# Meeting a nonpolar patch bordered by acidic loops

Burying a nonpolar surface is favourable, but burying the charges beside it is costly unless they find new partners. A binder faced both demands on Peptidase S1 from Rhodothermales, at a site where strands bearing nonpolar side chains adjoin loops rich in aspartate. The structures and binding effects described here were predicted by computation, not measured in a laboratory.

Target sequence: MRLFLFAALAALALPAQAQDVSAPPTFGDLELDEGFEPDPVEVSLTAGGTVTPAVSGCDYGTVAEAPDVDLYYTTSGSSTLYISAIGADDTTLLVNLPDGSWVCDDDGFGDGDPIVVIENAEDGLYDIWVGTYGDEPVEASLFISEIDPR

Starting sequence of the 93-residue minibinder: ADKYIIINADISNFDEEVVEKLIEILKEYVDPNLTVYIYKDDDGRIVFYVYDNDTEEYRDMSFSEKLLNAILERDNTEVLLRFFRLMGIVRLR

Here is the predicted structure of the unmutated complex.
């Protein structure tokens, strides 16, 4: 009888890793009020990580465990929020909305660059991850705008 | 207002052909009311300084030279145009 059974179980017992909405954002916080200037706001960051997003339909590439940027958005109107990224290589977007729901994109521009469009954006916290398909970190810019960049 | 594109010689690390392509695209797409200055700052970042000749307002954005080079090497006019719109140097039509 071979002993591979206990070794296989031990190897498969690694802790599950998922993106952590409560972790401090690696590249900082933004506090923006509706009508913010300048528009867009740019954040320079390093995209990517080792976590496959634990969200059905959002498993594009890999992200860091912690958010890259947290956005605190204040609005009293029916603003549309545009969150987009441009990188040295293809990137992805994962966003946790103030109501706890998830949105994501990997190719909303049609050329490998992502855009998340949030119509009637609510007050609150948006946790933002910029992911990558490869194992290497990717230098990127995250843009937050109330003006459609498309 | 006339459209002006002013490139500081300090970005000459780009190949001359790449610089000419950047200028050609900016001349075609930049709003005629804007003047665009491109230069390298003391930290080595590439700065796009945009001045609106009608309102006398300005904005700037800076990017690593590595990111700008990578975007230019993608060699896709639509990606470059989106990059310029996001920098505020091409107004939405």
């Amino acid at each position: 009888m071979r002993l591979f059974l206990f070794a296989a179980l031990a190897a498969l017992a690694l802790p599950a890793q998922a993106q952590d909405v409560s972790a401090p954002p690696t590249f900082g916080d933004l506090e923006l009020d509706e009508g913010f200037e300048p528009d867009p706001v740019e954040v320079s960051l390093t995209a990517g990580g080792t976590v496959t997003p634990a969200v059905s339909g959002c498993d594009y590439g890999t992200v860091a465990e912690a958010p890259d940027v947290d956005l605190y958005y204040t609005t009293s109107g029916s603003s549309t929020l545009y969150i987009s990224a441009i990188g040295a290589d293809d990137t992805t977007l994962l966003v946790n909305l103030p109501d706890g729901s998830w949105v994501c994109d990997d190719d909303g521009f049609g050329d490998g660059d992502p855009i998340v469009v949030i119509e009637n954006a609510e007050d609150g916290l948006y946790d933002i991850w910029v992911g990558t398909y490869g194992d290497e970190p990717v230098e990127a810019s995250l843009f937050i705008s109330e003006i459609d960049p498309r | 207002a006339d459209k002006y594109i002013i490139i500081n010689a300090d970005i000459s690390n780009f190949d001359e052909e790449v610089v000419e392509k950047l200028i050609e695209i900016l001349k075609e797409y930049v709003d005629p009311n804007l003047t665009v200055y491109i230069y390298k700052d003391d930290d080595g970042r590439i700065v796009f300084y945009v001045y609106d000749n009608d309102t006398e307002e300005y904005r700037d954005m800076s990017f690593s030279e590595k990111l700008l080079n990578a975007i230019l090497e993608r060699d896709n006019t639509e990606v470059l145009l989106r990059f310029f719109r996001l920098m505020g140097i091409v107004r939405l039509r």

Every substitution was made in the binder. Each variant was built on and compared with the reference, meaning the best design up to that point.

## Helix 3 and the neighbouring loops

Arg85 to Asp and Leu86 to Lys in helix 3, with Leu92 to Phe in the terminal loop, gave a predicted loss. The variant could not be placed reliably on the target. Leu86 had rested against target Phe143 and Pro149, a poor setting for a charge, whereas Arg85 had only grazed the target and Leu92 had no lasting contact. The lysine was thus a plausible, unproven cause.

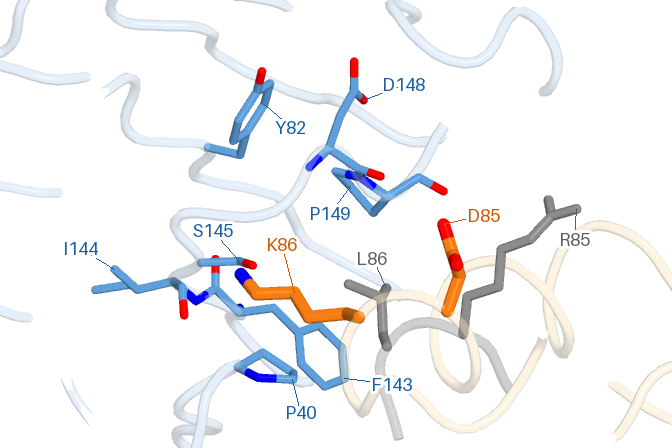
Leu86 to Lys and Arg85 to Asp near target Phe143 and Pro149, overlaid on the earlier pose, with old side chains gray, new ones orange and target residues blue. Throughout, dashed lines are the polar contacts of just the one model drawn; a bond that most other predictions lack is treated as absent in the text.

Ile71 to Leu in helix 2, Asn76 to Arg in the following loop and Val79 to Ser in helix 3 brought a large predicted gain. Leu71 kept the contact with target Ile86. Where Asn76 had merely brushed target Asp111, Arg76 lay along Ala88 and Asp89, hydrogen-bonded to the Gly87 backbone and formed salt bridges with Asp90 and Asp113. Ser79 replaced valine's contact with target Asp111 by a hydrogen bond to Asp113. Charge and hydrogen-bond donors suit such acidic loops, although the credit could not be divided. All three substitutions entered the reference.

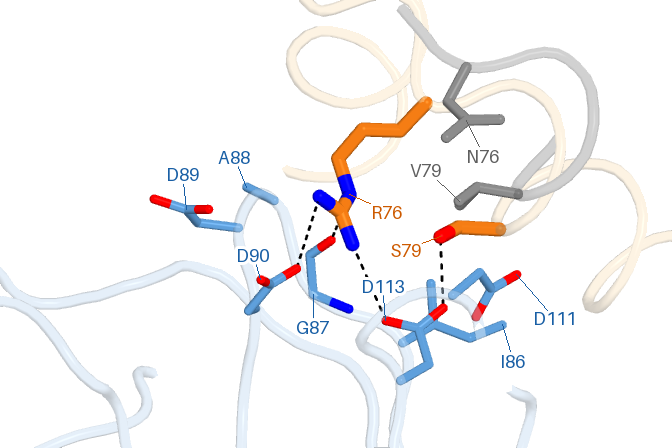
Asn76 to Arg and Val79 to Ser among target Asp90, Asp111 and Asp113, with the old binder overlaid on the new pose.

Arg93 to Lys, at the binder's C-terminus, was expected to hurt. Neither side chain held a steady contact with the target, and other binder arginines even gained interactions, so the contacts left this loss unexplained.

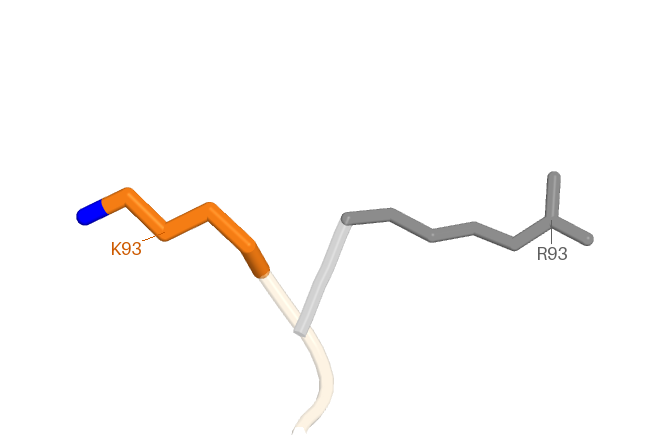
Arg93 to Lys, with no target residue near enough to draw.

## Helix 2 against the target strands

Leu71 to Glu produced a large predicted loss, and no dependable binding arrangement emerged. Leucine had covered target Ile86. A carboxylate there would probably shed water without finding a partner, close to loops that were already negative.

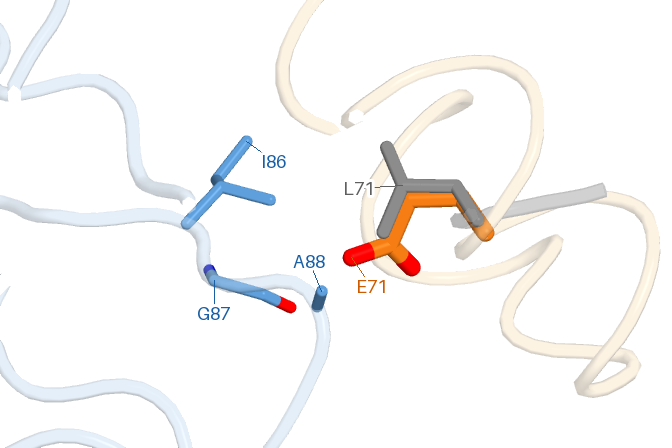
Leu71 to Glu beside target Ile86, Gly87 and Ala88.

Leu71 to Arg was also expected to hurt greatly. The arginine formed a salt bridge with target Asp113 and a hydrogen bond to the Gly87 backbone, but gave up the contact with Ile86. Binder Arg76 meanwhile lost its own bond to Gly87. The new polar interactions apparently could not repay the loss of nonpolar fit.

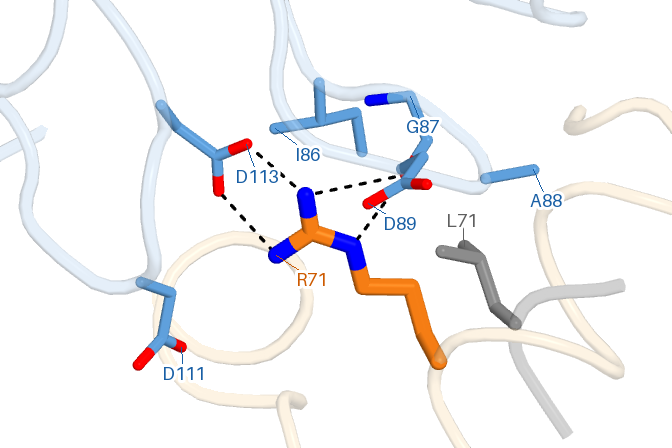
Leu71 to Arg near target Ile86, Gly87 and Asp113.

Phe63 to Trp in strand 4, combined with Leu71 to Phe and Arg76 to Asn, led to a large predicted loss. Trp63 remained marginal to the interface, and Phe71 still met target Ile86. Asn76, however, only skimmed target Asp111, abandoning the arginine's whole network, while binder Arg45 lost its bonds to target Glu42 and Ser44. Several causes were therefore possible.

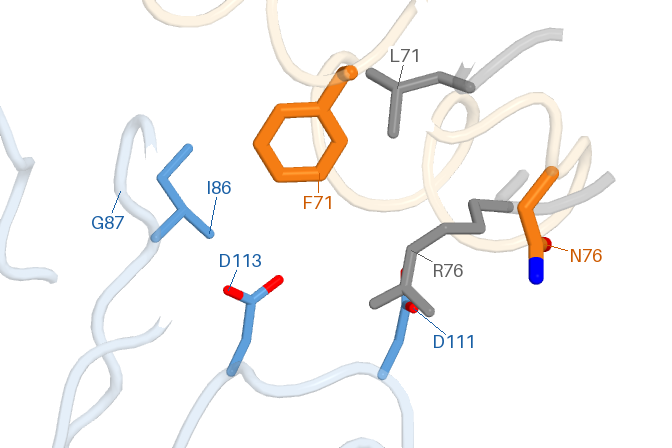
Arg76 to Asn and Leu71 to Phe near target Ile86, Asp111 and Asp113, with the old binder overlaid on the new pose.

Ser64 to Thr, in the loop before helix 2, with Lys66 to Met and Leu67 to Trp in that helix, was expected to hurt severely. Thr64 gained a hydrogen bond to target Glu139, but Met66 scarcely reached that residue, which lysine had leaned on. Leu67 had fitted across target Gly87, Ala88, Glu139, Ala140 and Ser141. Trp67 retained only Ala88 and Glu139, despite bonding to the latter's backbone. The indole may have been too bulky for this shallow surface, and binder Arg45 again lost its partners.

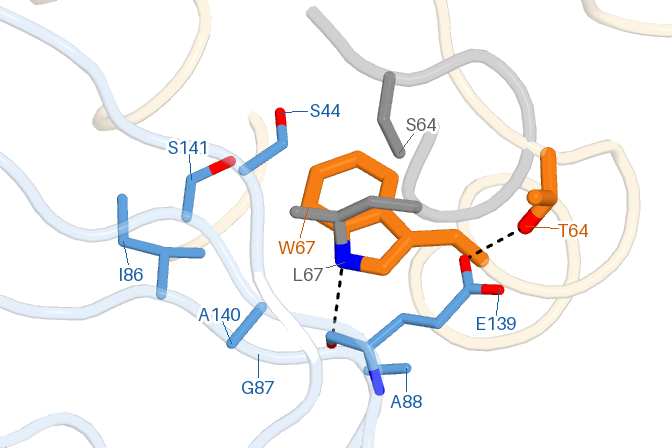
Leu67 to Trp and Ser64 to Thr near target Ser44, Ala88 and Glu139.

## The charged margins

A large predicted loss followed Arg45 to His in strand 3, Leu67 to Met and Arg82 to Ala in helix 3. The variant's position on the target became uncertain. Arg45 had bonded to target Glu42 and Ser44, and Arg82 had paired with Asp111 and Asp113 while lying against Ile86 and Phe109. Neither a short, mostly neutral histidine nor an alanine was likely to do the same, and any effect of methionine on Leu67's former fit could not be separated.

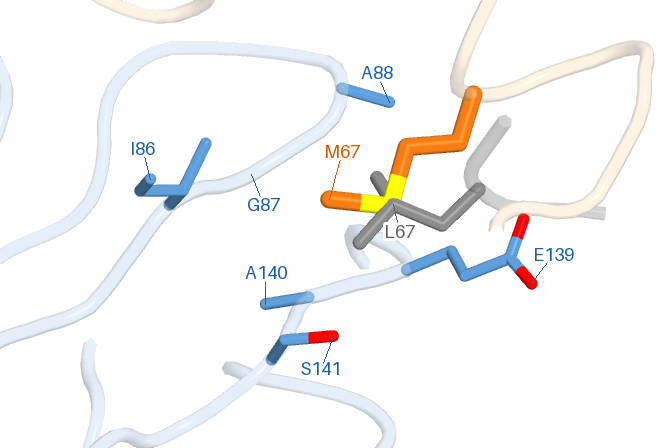
Leu67 to Met beside target Gly87, Ala88 and Glu139 to Ser141.

Arg74 to Met in helix 2, with Ser79 to Lys and Arg82 to Ala, was expected to hurt. Met74 lost the hydrogen bond to the target's Ala88 backbone, and Ala82 lost the salt bridges and most of the nonpolar contact. Lys79 paired with target Asp113 and bonded to the Asp111 backbone, perhaps compensating in part.

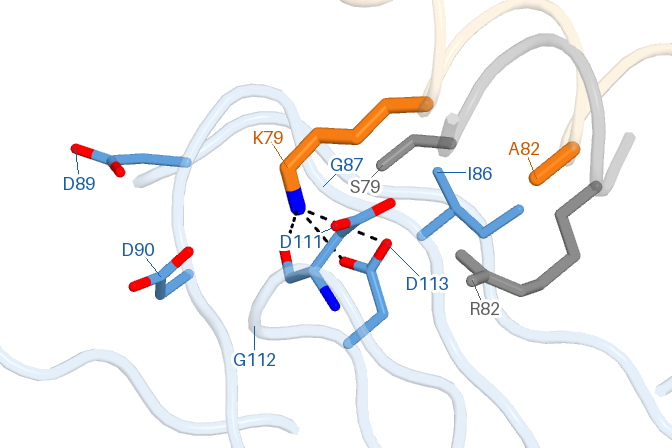
Ser79 to Lys and Arg82 to Ala near target Ile86, Asp111 and Asp113.

## The contact faces of the helices

Phe63 to Ala, Arg74 to Gly and Leu86 to Asp together caused a large predicted loss, leaving no trustworthy model of the complex. Phe63 had contributed little contact, but glycine removed the side chain that bonded to target Ala88. Aspartate put a charge where leucine had met target Pro40, Phe143 and Pro149. Like the earlier lysine, it seemed ill suited to that patch, though neither was tested alone.

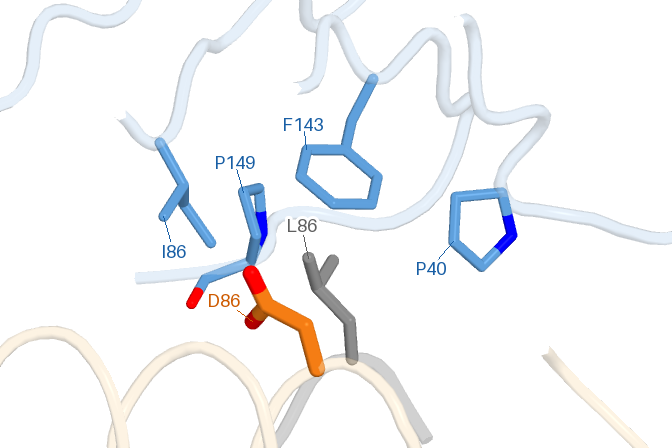
Leu86 to Asp near target Pro40, Phe143 and Pro149, overlaid on the earlier pose.

Leu71 to Lys was expected to hurt badly, and the binder found no convincing placement. With glutamate and arginine, this result suggested that a charge of either sign was a poor substitute for leucine against target Ile86.

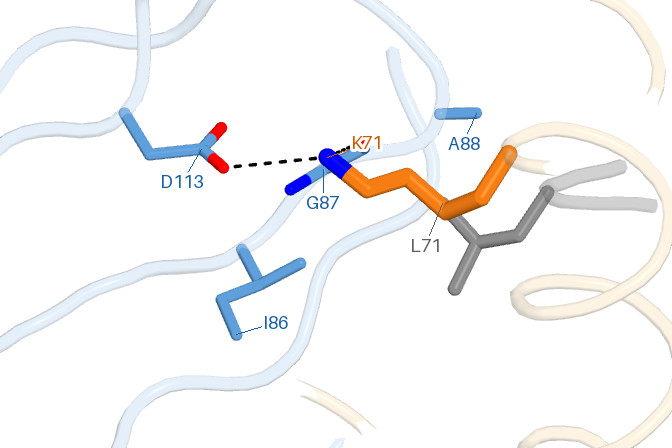
Leu71 to Lys near target Ile86 and Asp113.

Ala70 to Gly, in helix 2, yielded a predicted gain and was carried forward. Both residues only brushed target Ala88, so the local contact offered no explanation. Nearby, binder Arg74 traded its backbone bond to Ala88 for a salt bridge with target Asp89, and Arg76 gained a bond to the Asp111 backbone. Removing the methyl group may have allowed this adjustment, despite glycine's usual cost to a helix.

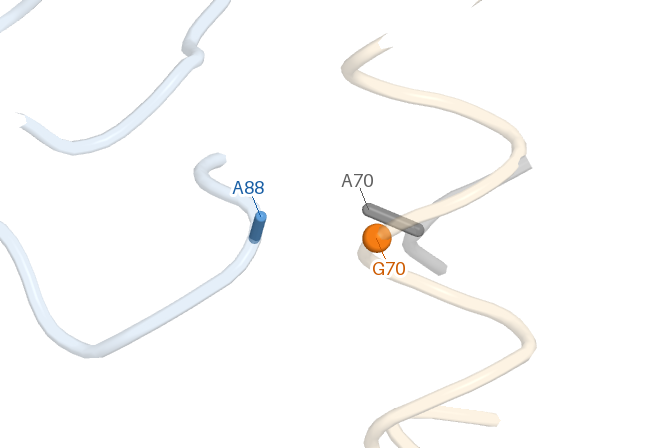
Ala70 to Gly beside target Ala88.

Arg82 to Glu gave a predicted loss. Glutamate still lay against target Ile86 and Phe109, but the salt bridges to Asp111 and Asp113 disappeared, along with bonds to the Phe109 and Gly110 backbone. Its carboxylate also sat close to that of Asp113, so charge reversal probably turned attraction into repulsion.

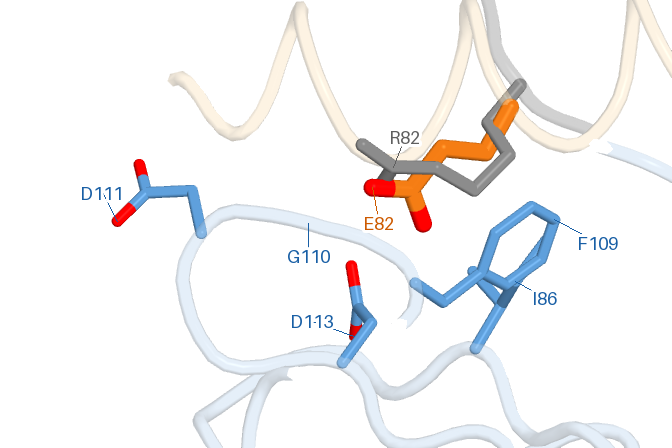
Arg82 to Glu among target Phe109, Asp111 and Asp113.

Lys66 to Ala, Leu86 to Ile and Ile89 to Ala in the terminal loop were expected to help, and all joined the reference. Ala66 still touched target Glu139, and position 89 stayed clear of the target. The binder's new isoleucine kept target Phe143 and Pro149 while exchanging Phe109 for Pro40 and the target's own Ile86. Binder Arg76 also gained a salt bridge with target Asp89. A better nonpolar fit was plausible, but no substitution was isolated.

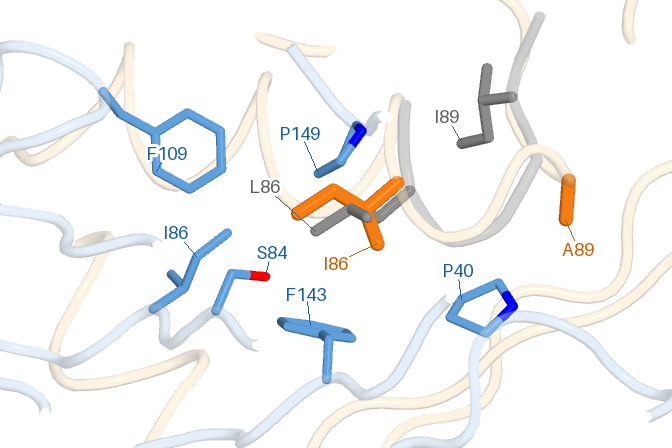
Leu86 to Ile and Ile89 to Ala, with target Pro40, Ile86, Phe143 and Pro149.

Leu71 to Phe, this time alone, carried a large predicted loss, with no reliable bound arrangement. Nonpolar character was apparently not enough: the rigid ring probably fitted the space beside target Ile86 less well than leucine. It may therefore have contributed to the earlier loss that accompanied Asn76.

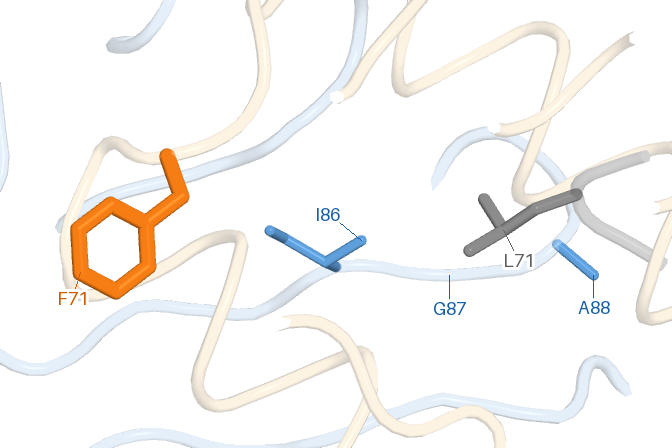
Leu71 to Phe near target Ile86, Gly87 and Ala88, overlaid on the earlier pose.

Arg45 to His, Leu67 to Tyr and Arg76 to Gln were expected to hurt greatly, and the binding geometry was left unresolved. The variant removed the charges that had paired with target Glu42, Asp89, Asp90 and Asp113. It also brought a bulky ring to leucine's place over target Gly87 and Ala140. Any of these changes could have contributed.

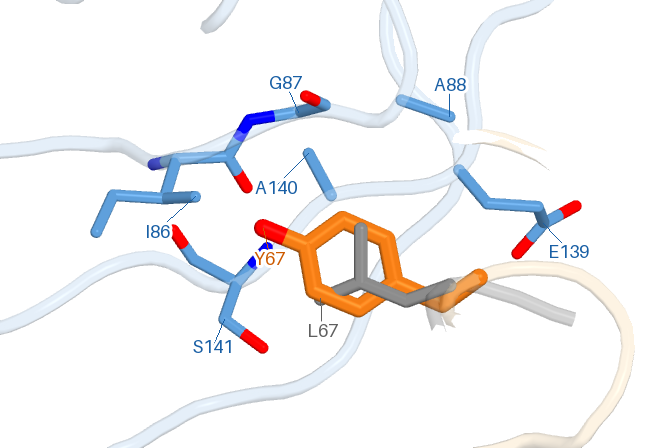
Leu67 to Tyr near target Gly87, Ala88 and Ala140, overlaid on the earlier pose.

## The interface as a whole

The best design combined Lys66 to Ala, Ala70 to Gly, Ile71 to Leu, Asn76 to Arg, Val79 to Ser, Leu86 to Ile and Ile89 to Ala. It showed a large predicted gain over the start, and its interface was modelled with confidence.

Final sequence: ADKYIIINADISNFDEEVVEKLIEILKEYVDPNLTVYIYKDDDGRIVFYVYDNDTEEYRDMSFSEALLNGLLERDRTESLLRFFRIMGAVRLR

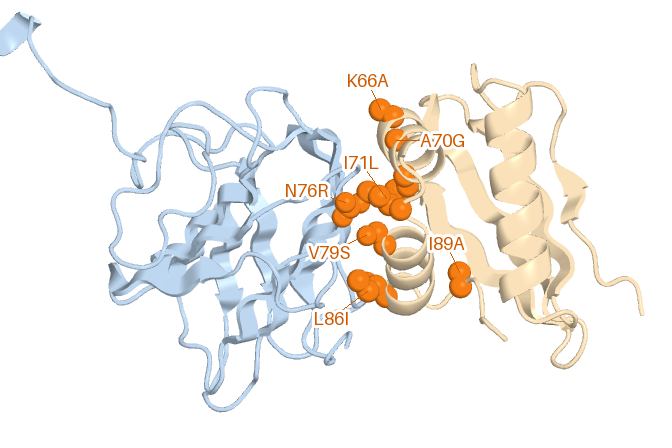
The final complex, with the target pale blue, the binder pale orange and side chains that differ from the start as orange spheres.

The predictions favored a nonpolar centre with a close fit. The clearest case was binder Leu71 against target Ile86, where charged residues and phenylalanine all brought large losses. Binder Phe83, Ile86 and Met87 covered target Phe143 and its surroundings, and Leu67 spanned the small residues around target Gly87 and Ala140.

Around this centre, the predictions favored positive charge and hydrogen-bond donors: binder Arg74, Arg76, Ser79 and Arg82 for the aspartate loops, and Arg45 for target Glu42 and Ser44. Glycine was preferred to alanine at binder position 70. The predictions argued against charge or an aromatic ring at 71 and against an acid at 82. Less directly, because the evidence came from combined substitutions, they disfavored charge at binder position 86, bulky rings at 67 and removal of the interface arginines.